# Substitutions in a minibinder against a DUF2508 domain-containing protein

The target is a DUF2508 domain-containing protein from Lactococcus.

Target sequence: MSRQEENQKRREYSDRLRQHIASRLNLPECQELRLKIDCLCSRHYAPDSEEARQYIEKAKNYNVKRRLHFIRLYQKRYDELLYKGWEG

Starting binder sequence: SNYSSELKKILIDALIDFIDDIENGKISKKEGIKAAKKFIKKVAKEGPGVVADKYLSLLEDLLEELED

Predicted starting complex, target first:
Amino acid sequence: MSRQEENQKRREYSDRLRQHIASRLNLPECQELRLKIDCLCSRHYAPDSEEARQYIEKAKNYNVKRRLHFIRLYQKRYDELLYKGWEG
Amino acid sequence: SNYSSELKKILIDALIDFIDDIENGKISKKEGIKAAKKFIKKVAKEGPGVVADKYLSLLEDLLEELED
Repeated sequence: MSRQEENQKRREYSDRLRQHIASRLNLPECQELRLKIDCLCSRHYAPDSEEARQYIEKAKNYNVKRRLHFIRLYQKRYDELLYKGWEG
Repeated sequence: SNYSSELKKILIDALIDFIDDIENGKISKKEGIKAAKKFIKKVAKEGPGVVADKYLSLLEDLLEELED
């Protein structure tokens, strides 16, 4: 296999993965996890939605280490949902 | 492979480790936060994948809350 053919296959793989991920970004659970991760990363956001306001209130007393543990948990689940059904 | 997802995991695990080192007295709070921010910049610059600048900035802002 030539270097040009290898590069073409890598681009095609990356394009298919990007399309798969894009098709899943708007799933309600993916949107909810993204919102929770964003809220945990920044206490300074003014809430624009009722869902964000409720989560910020729920998490308002989390210290930094606890917020990082939840970010890690939600990011893992978020990535699992984005890759679900990916052939590899 | 998906290096962006792996880099995010590495970042979070490292930040938790820095906080543990601060809590256990292995490093001062000031030096621990400085080291954590330097690590975030290193991953952003030298990592095998791409992590969004907004994500990195939010993690740095989160670490600054330790300084209260």

All structures and outcomes here are computed predictions, and none has been tested by experiment.

## Round 1: I16E

The predicted outcome of I16E is a large loss of binding. In the starting design, I16 on binder helix 1 rests against target L68 and H69. With glutamate there, the binder has no reliable placement on the target, probably because a charged group is costly to bury against leucine. The starting design remains the running best.

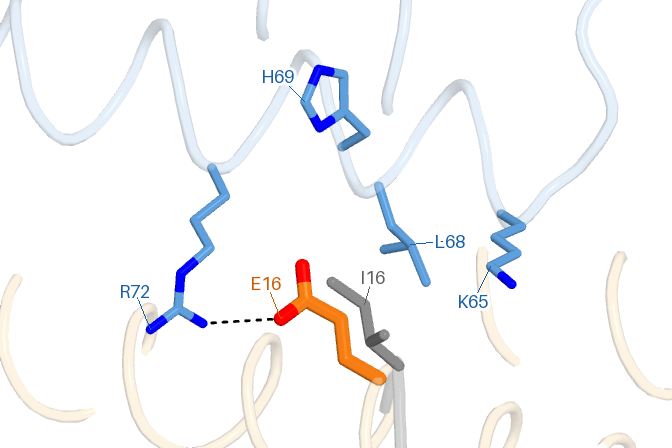
I16E beside target K65, L68, H69 and R72, with the old side chain gray, the new one orange and target residues blue. Throughout, dashed lines are the polar contacts of just the one model drawn; the text follows the consensus of the predictions, so the two can differ.

## Round 2: L15F and L66F

For L15F with L66F, the computed binding verdict is strongly unfavorable. Binder L15 on helix 1 touches target L68, and binder L66 on helix 3 touches target V64. The variant yields no dependable complex and is dropped. Phenylalanine is still hydrophobic, so size or shape is the likelier problem, though either position could be responsible.

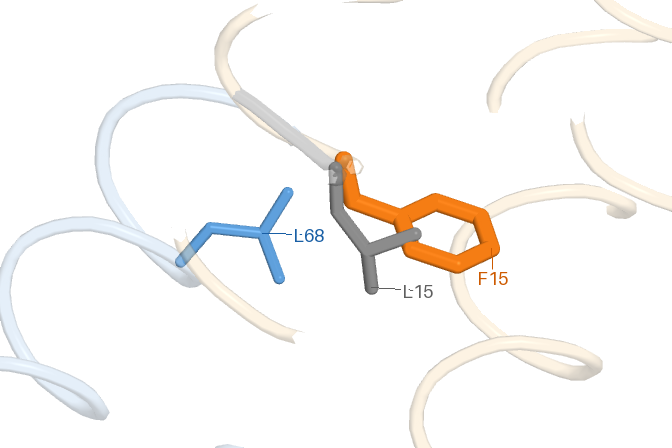
L15F beside target L68.

## Round 3: I12W

The I12W variant, modelled with the target, is seemingly a far weaker binder. I12 on helix 1 nestles among target L68, I71 and R72, whereas the tryptophan variant finds no convincing fit. The broad indole ring may need more room than these neighbors allow. Isoleucine stays.

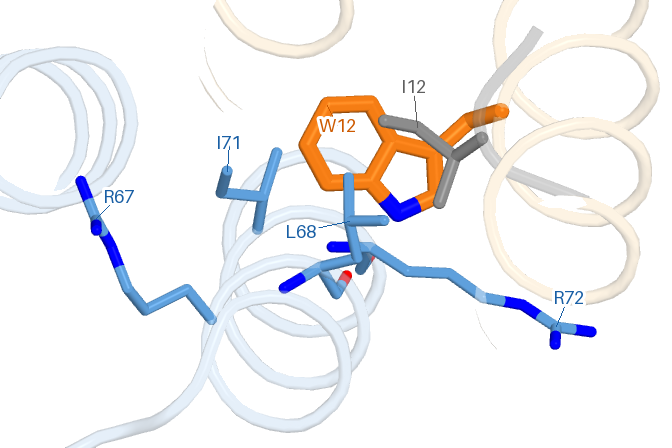
I12W, laid onto the earlier design's pose, with target R67, L68, I71 and R72.

## Round 4: S5R and I19E

S5R and I19E, when placed in the running best, sharply reduce predicted binding. On helix 1, S5 hydrogen-bonds to target D79 and I19 lies against target K65. Each new charge is opposite to its target neighbor's, yet no trustworthy arrangement emerges, and the pair is rejected. Complementary charges alone do not guarantee a replacement for a short hydrogen bond or nonpolar packing.

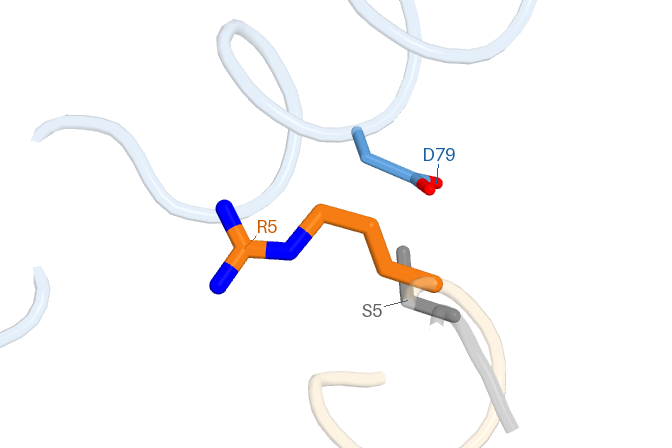
S5R, laid onto the earlier design's pose, with target D79.

## Round 5: N2E and I16E

Taken together, N2E and I16E appear to disfavor modelled binding strongly. Binder N2, at the start of helix 1, touches target Y83, while I16 covers target L68 and H69. The variant's placement is uncertain, and it is discarded. I16E alone already causes a large loss, so little can be inferred about N2E.

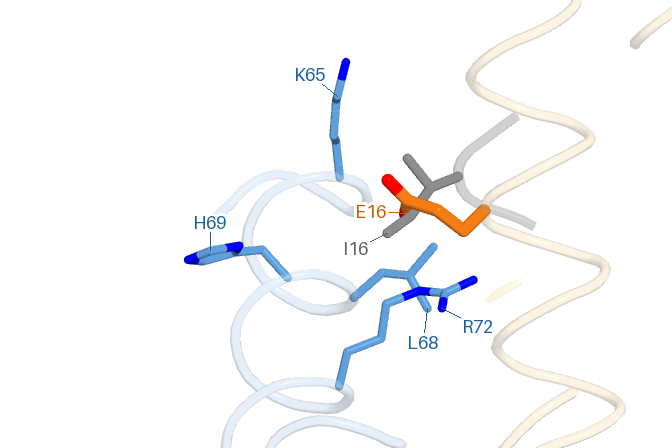
I16E with target K65, L68, H69 and R72.

## Round 6: L62F

The expected outcome of L62F is a loss of binding, though a smaller one than in the preceding rounds. L62 on helix 3 fits between target V64, R67 and L68; with phenylalanine, the contacts cannot be reliably assigned. A rigid ring plausibly suits this space less well than leucine, which is retained.

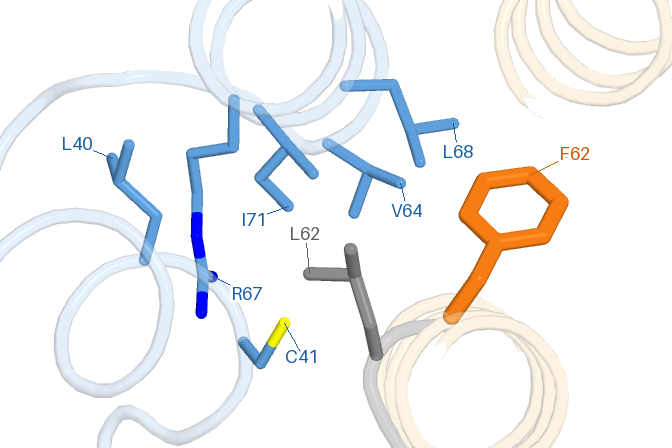
L62F, laid onto the earlier design's pose, with target L40, C41, V64, R67, L68 and I71.

## Round 7: I16S and L62Y

For I16S with L62Y, the predicted binding verdict is strongly unfavorable. Binder I16 and L62 reach target L68 from different helices, and replacing both leaves no well-defined complex. Serine may supply too little nonpolar surface and tyrosine too much bulk, but their effects are not separated. Neither is kept.

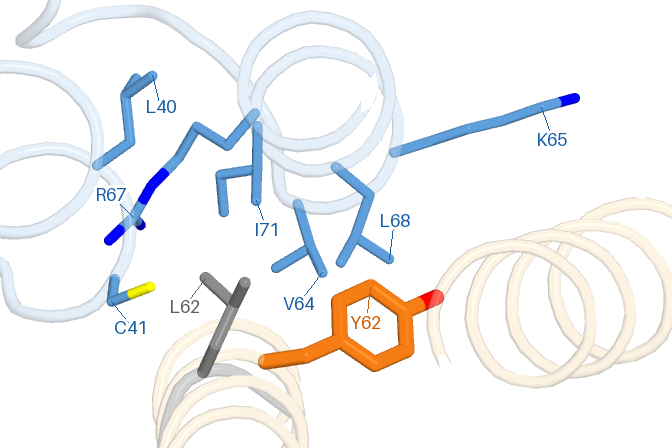
L62Y, laid onto the earlier design's pose, with target L40, C41, V64, K65, R67, L68 and I71.

## Round 8: K8F

The K8F variant, modelled with the target, is seemingly a stronger binder. K8 on helix 1 touches only target Q75, while F8 keeps that contact and also reaches target I37 and I71. The ring probably covers hydrophobic surface that lysine leaves unused.

Elsewhere, binder K9 now meets target Q75 and forms a salt bridge with target D79, and binder K54 pairs with target D38. This variant becomes the running best.

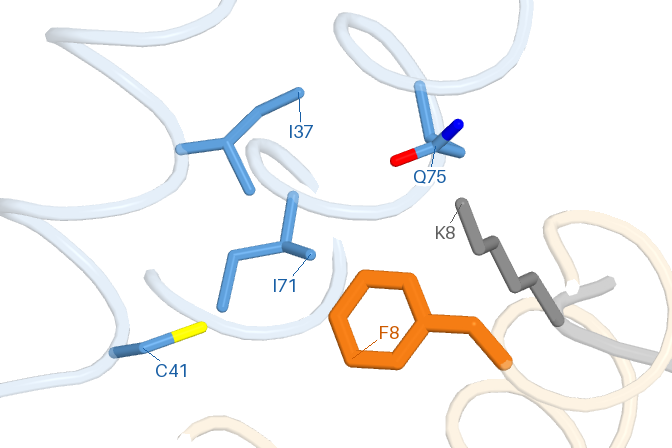
K8F with target I37, C41, I71 and Q75.

## Round 9: I16F

I16F, when placed in the running best, shifts predicted binding sharply downward. Binder I16 now touches target L68, H69 and R72. F16 keeps these neighbors and adds target K65, while binder Y55 gains contact with target R34. The contacts do not explain the loss, although the larger ring may fit awkwardly. Isoleucine is retained.

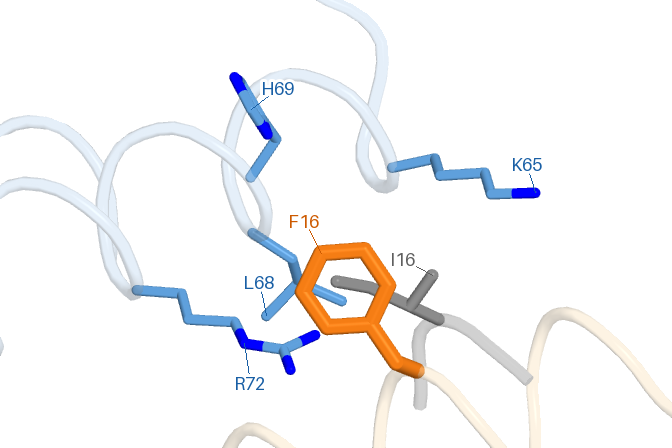
I16F with target K65, L68, H69 and R72.

## Round 10: F39M and D53K

Taken together, F39M and D53K appear to favor computed binding. Neither position 39 on helix 2 nor position 53 on helix 3 touches the target consistently, before or after. Binder S57, however, gains a hydrogen bond to the backbone of target C41. The benefit may be indirect, through the binder's internal packing or surface charge, and cannot be assigned to either substitution. Both join K8F in the running best.

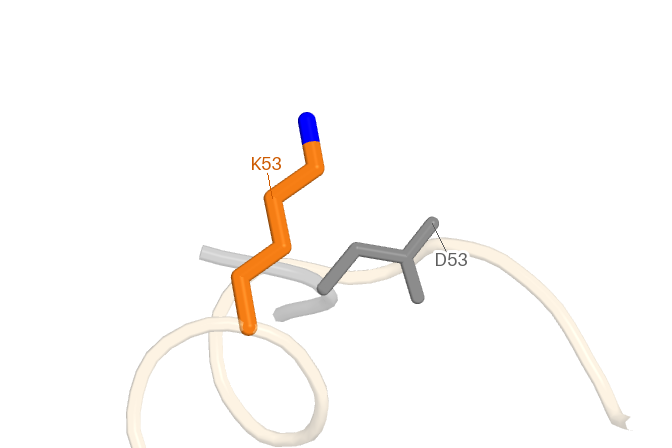
D53K, with no target residue near enough to be drawn.

## Round 11: L58W and D61W

The predicted outcome of L58W with D61W is a large loss of binding. On helix 3, L58 contacts target C41, L68 and I71, but W58 retains only C41. W61 still lies against target R43 but lacks the aspartate's salt bridge to target R67. The binder shifts, perhaps to accommodate the rings, and its S57 loses the hydrogen bond to target C41. The pair is rejected.

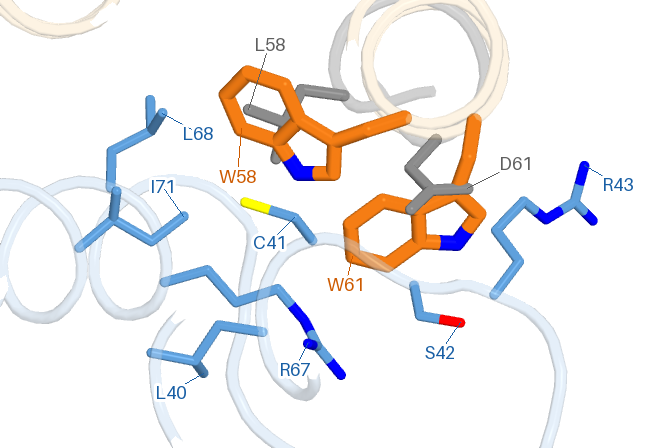
L58W and D61W with target L40, C41, S42, R43, R67, L68 and I71.

## Round 12: L15M and E64Q

For L15M with E64Q, the computed binding verdict is neutral. Flexible, nonpolar M15 preserves leucine's contact with target L68. On helix 3, Q64 gives up the glutamate's salt bridge to target R43. That bridge seems dispensable, unless the substitutions offset each other. The running best is unchanged.

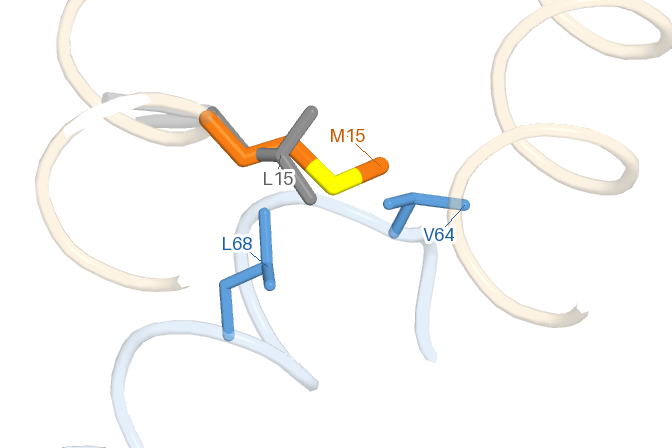
L15M with target V64 and L68.

## Round 13: S5D and I16E

The variant carrying S5D and I16E is, as modelled, a far weaker binder. D5 loses serine's hydrogen bond to target D79 and only grazes target Q75, which binder F8 no longer touches. E16 trades packing against target L68, H69 and R72 for a salt bridge with R72. In line with round 1, charge seems a poor substitute for nonpolar contact here, though S5D may contribute. Neither is kept.

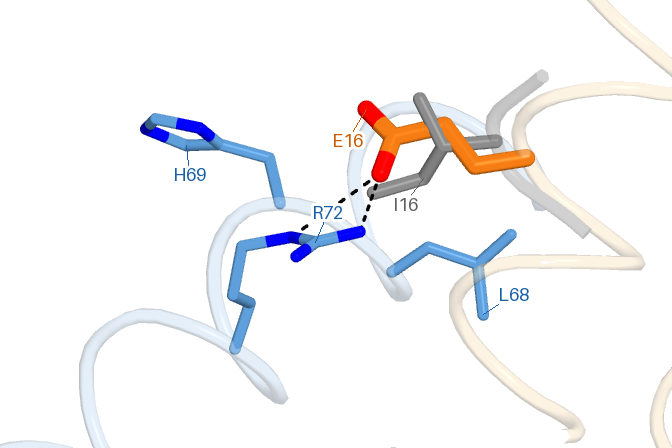
I16E with target L68, H69 and R72.

## Round 14: I12W and D13E

I12W and D13E, when placed in the running best, greatly weaken predicted binding. On helix 1, E13 preserves the aspartate's salt bridge to target R72, but W12 loses target L68 and R72, keeping only I71. The binder moves, separating F8 from target I71 and Q75, and I16 from target H69. Given round 3, tryptophan's bulk is the likelier cause. The pair is dropped.

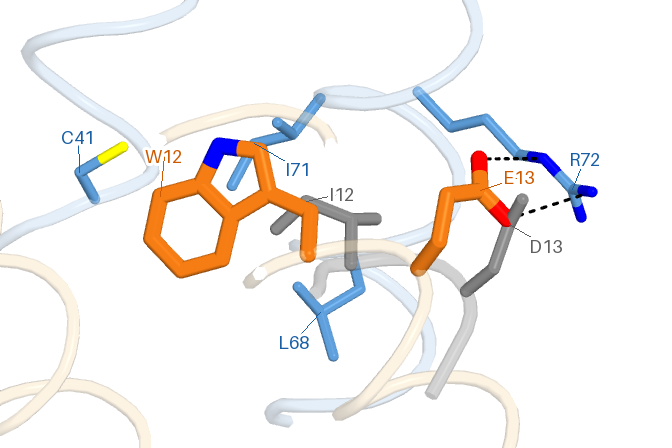
I12W and D13E with target C41, L68, I71 and R72.

## Round 15: I12Y and K54M

Taken together, I12Y and K54M appear to disfavor modelled binding strongly. Y12 keeps target I71 and R72 but, like tryptophan, misses L68. On helix 3, M54 still touches target C41 but cannot form lysine's salt bridge with target D38. Binder I16 and L58 also lose target H69 and L68, respectively. Either substitution could account for the decline, and neither is carried forward.

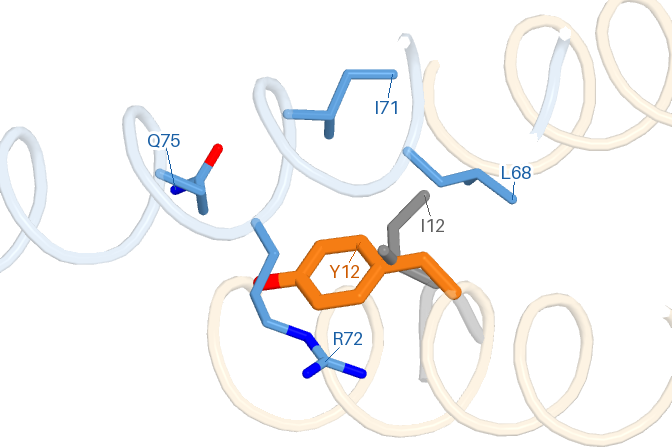
I12Y with target L68, I71, R72 and Q75.

## Round 16: L62E

The expected outcome of L62E is a large loss of binding. In the running best, L62 leans on target V64; with glutamate, no credible bound arrangement is found. Valine cannot compensate a carboxylate for shedding water. Together with L62F, this suggests a need for a moderately sized nonpolar side chain, and leucine stays.

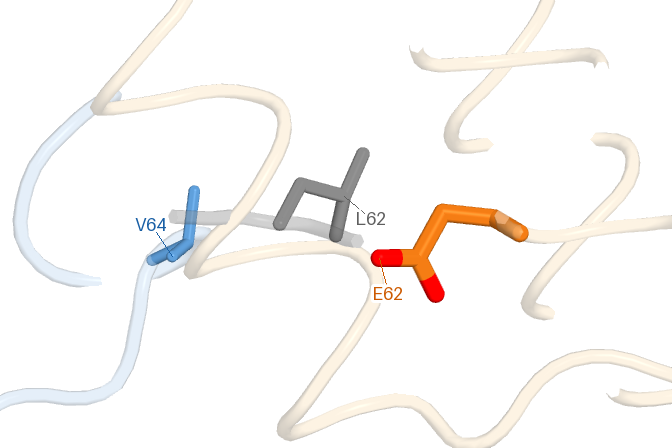
L62E, laid onto the earlier design's pose, with target V64.

## Round 17: N2S and L58T

For N2S with L58T, the predicted binding verdict is unfavorable. Binder N2 only brushes target I21 and Y83, and S2 is similarly marginal near target L17. T58 keeps target C41 but loses L68 and I71. The binder shifts, parting K54 and S57 from target C41 and breaking the bridge from D61 to target R67. Threonine's shorter reach is a plausible cause, though it is not tested alone. Both are set aside.

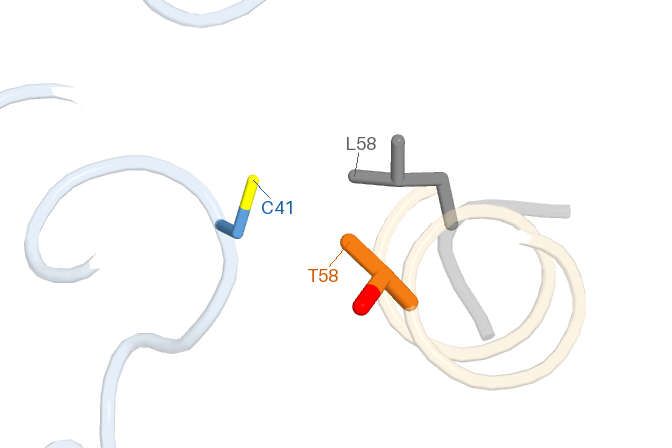
L58T with target C41, the old binder laid onto the new pose.

## Round 18: K54E

The K54E variant, modelled with the target, is seemingly a far weaker binder. K54 pairs with target D38 and touches C41, despite lying near the target's positive R34. E54 makes no lasting contact, perhaps because D38 repels it. As the binder moves, Y55 and L62 gain target R34 and R67, respectively, but I16 loses target R72, S57 its bond to target C41, and L58 target L68. As with K54M, the loss accompanies removal of the D38 bridge. Lysine stays.

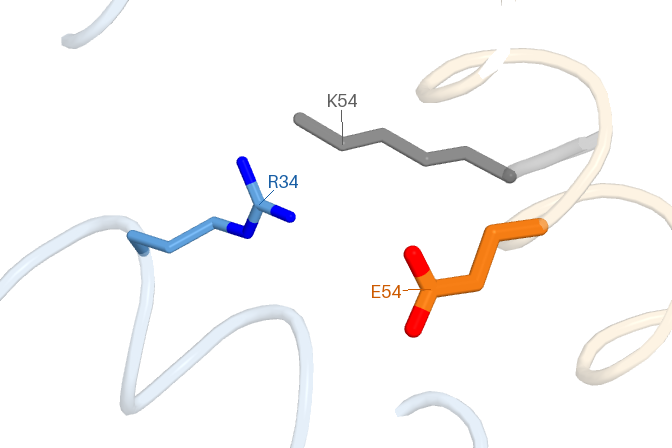
K54E with target R34, the old binder laid onto the new pose.

## The overall best design

The best variant is that of round 10, carrying K8F, F39M and D53K. It ranks far above the start in predicted binding, and its modelled interface is well defined.

Final binder sequence: SNYSSELFKILIDALIDFIDDIENGKISKKEGIKAAKKMIKKVAKEGPGVVAKKYLSLLEDLLEELED

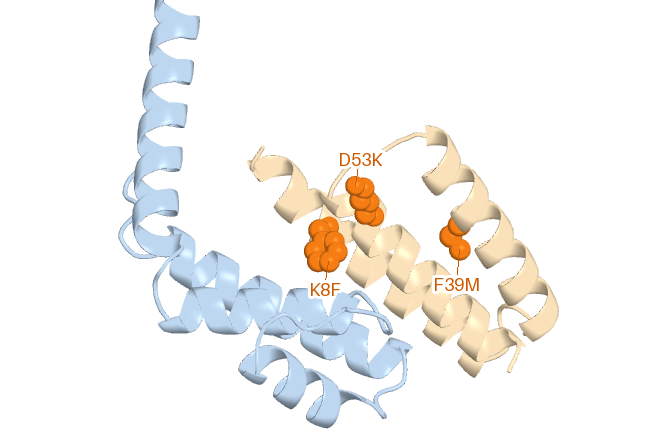
The whole final complex, with the target pale blue, the binder pale orange and side chains that differ from the start as orange spheres.

## What this target wants from a binder

The predictions favor a hydrophobic face, built from binder helices 1 and 3, over target C41, V64, L68 and I71. Branched aliphatic side chains do best at I12, I16, L58 and L62, while position 15 appears to accept leucine or methionine. An aromatic ring helps at position 8, where phenylalanine meets target C41, I71 and Q75 in the final complex.

Around this face, the favored design pairs binder K54 with target D38, K9 and S5 with target D79, D13 with target R72, D20 and E23 with target K65, and D61 with target R67. Of these, lysine at 54 has the clearest support. Binder M39 and K53 are favored as a pair, without steady target contact.

The predictions argue against negative charge at binder positions 16, 54 and 62, and against aromatic rings at 12, 16 and 62. Less directly, they also discourage a much larger or smaller side chain at 58.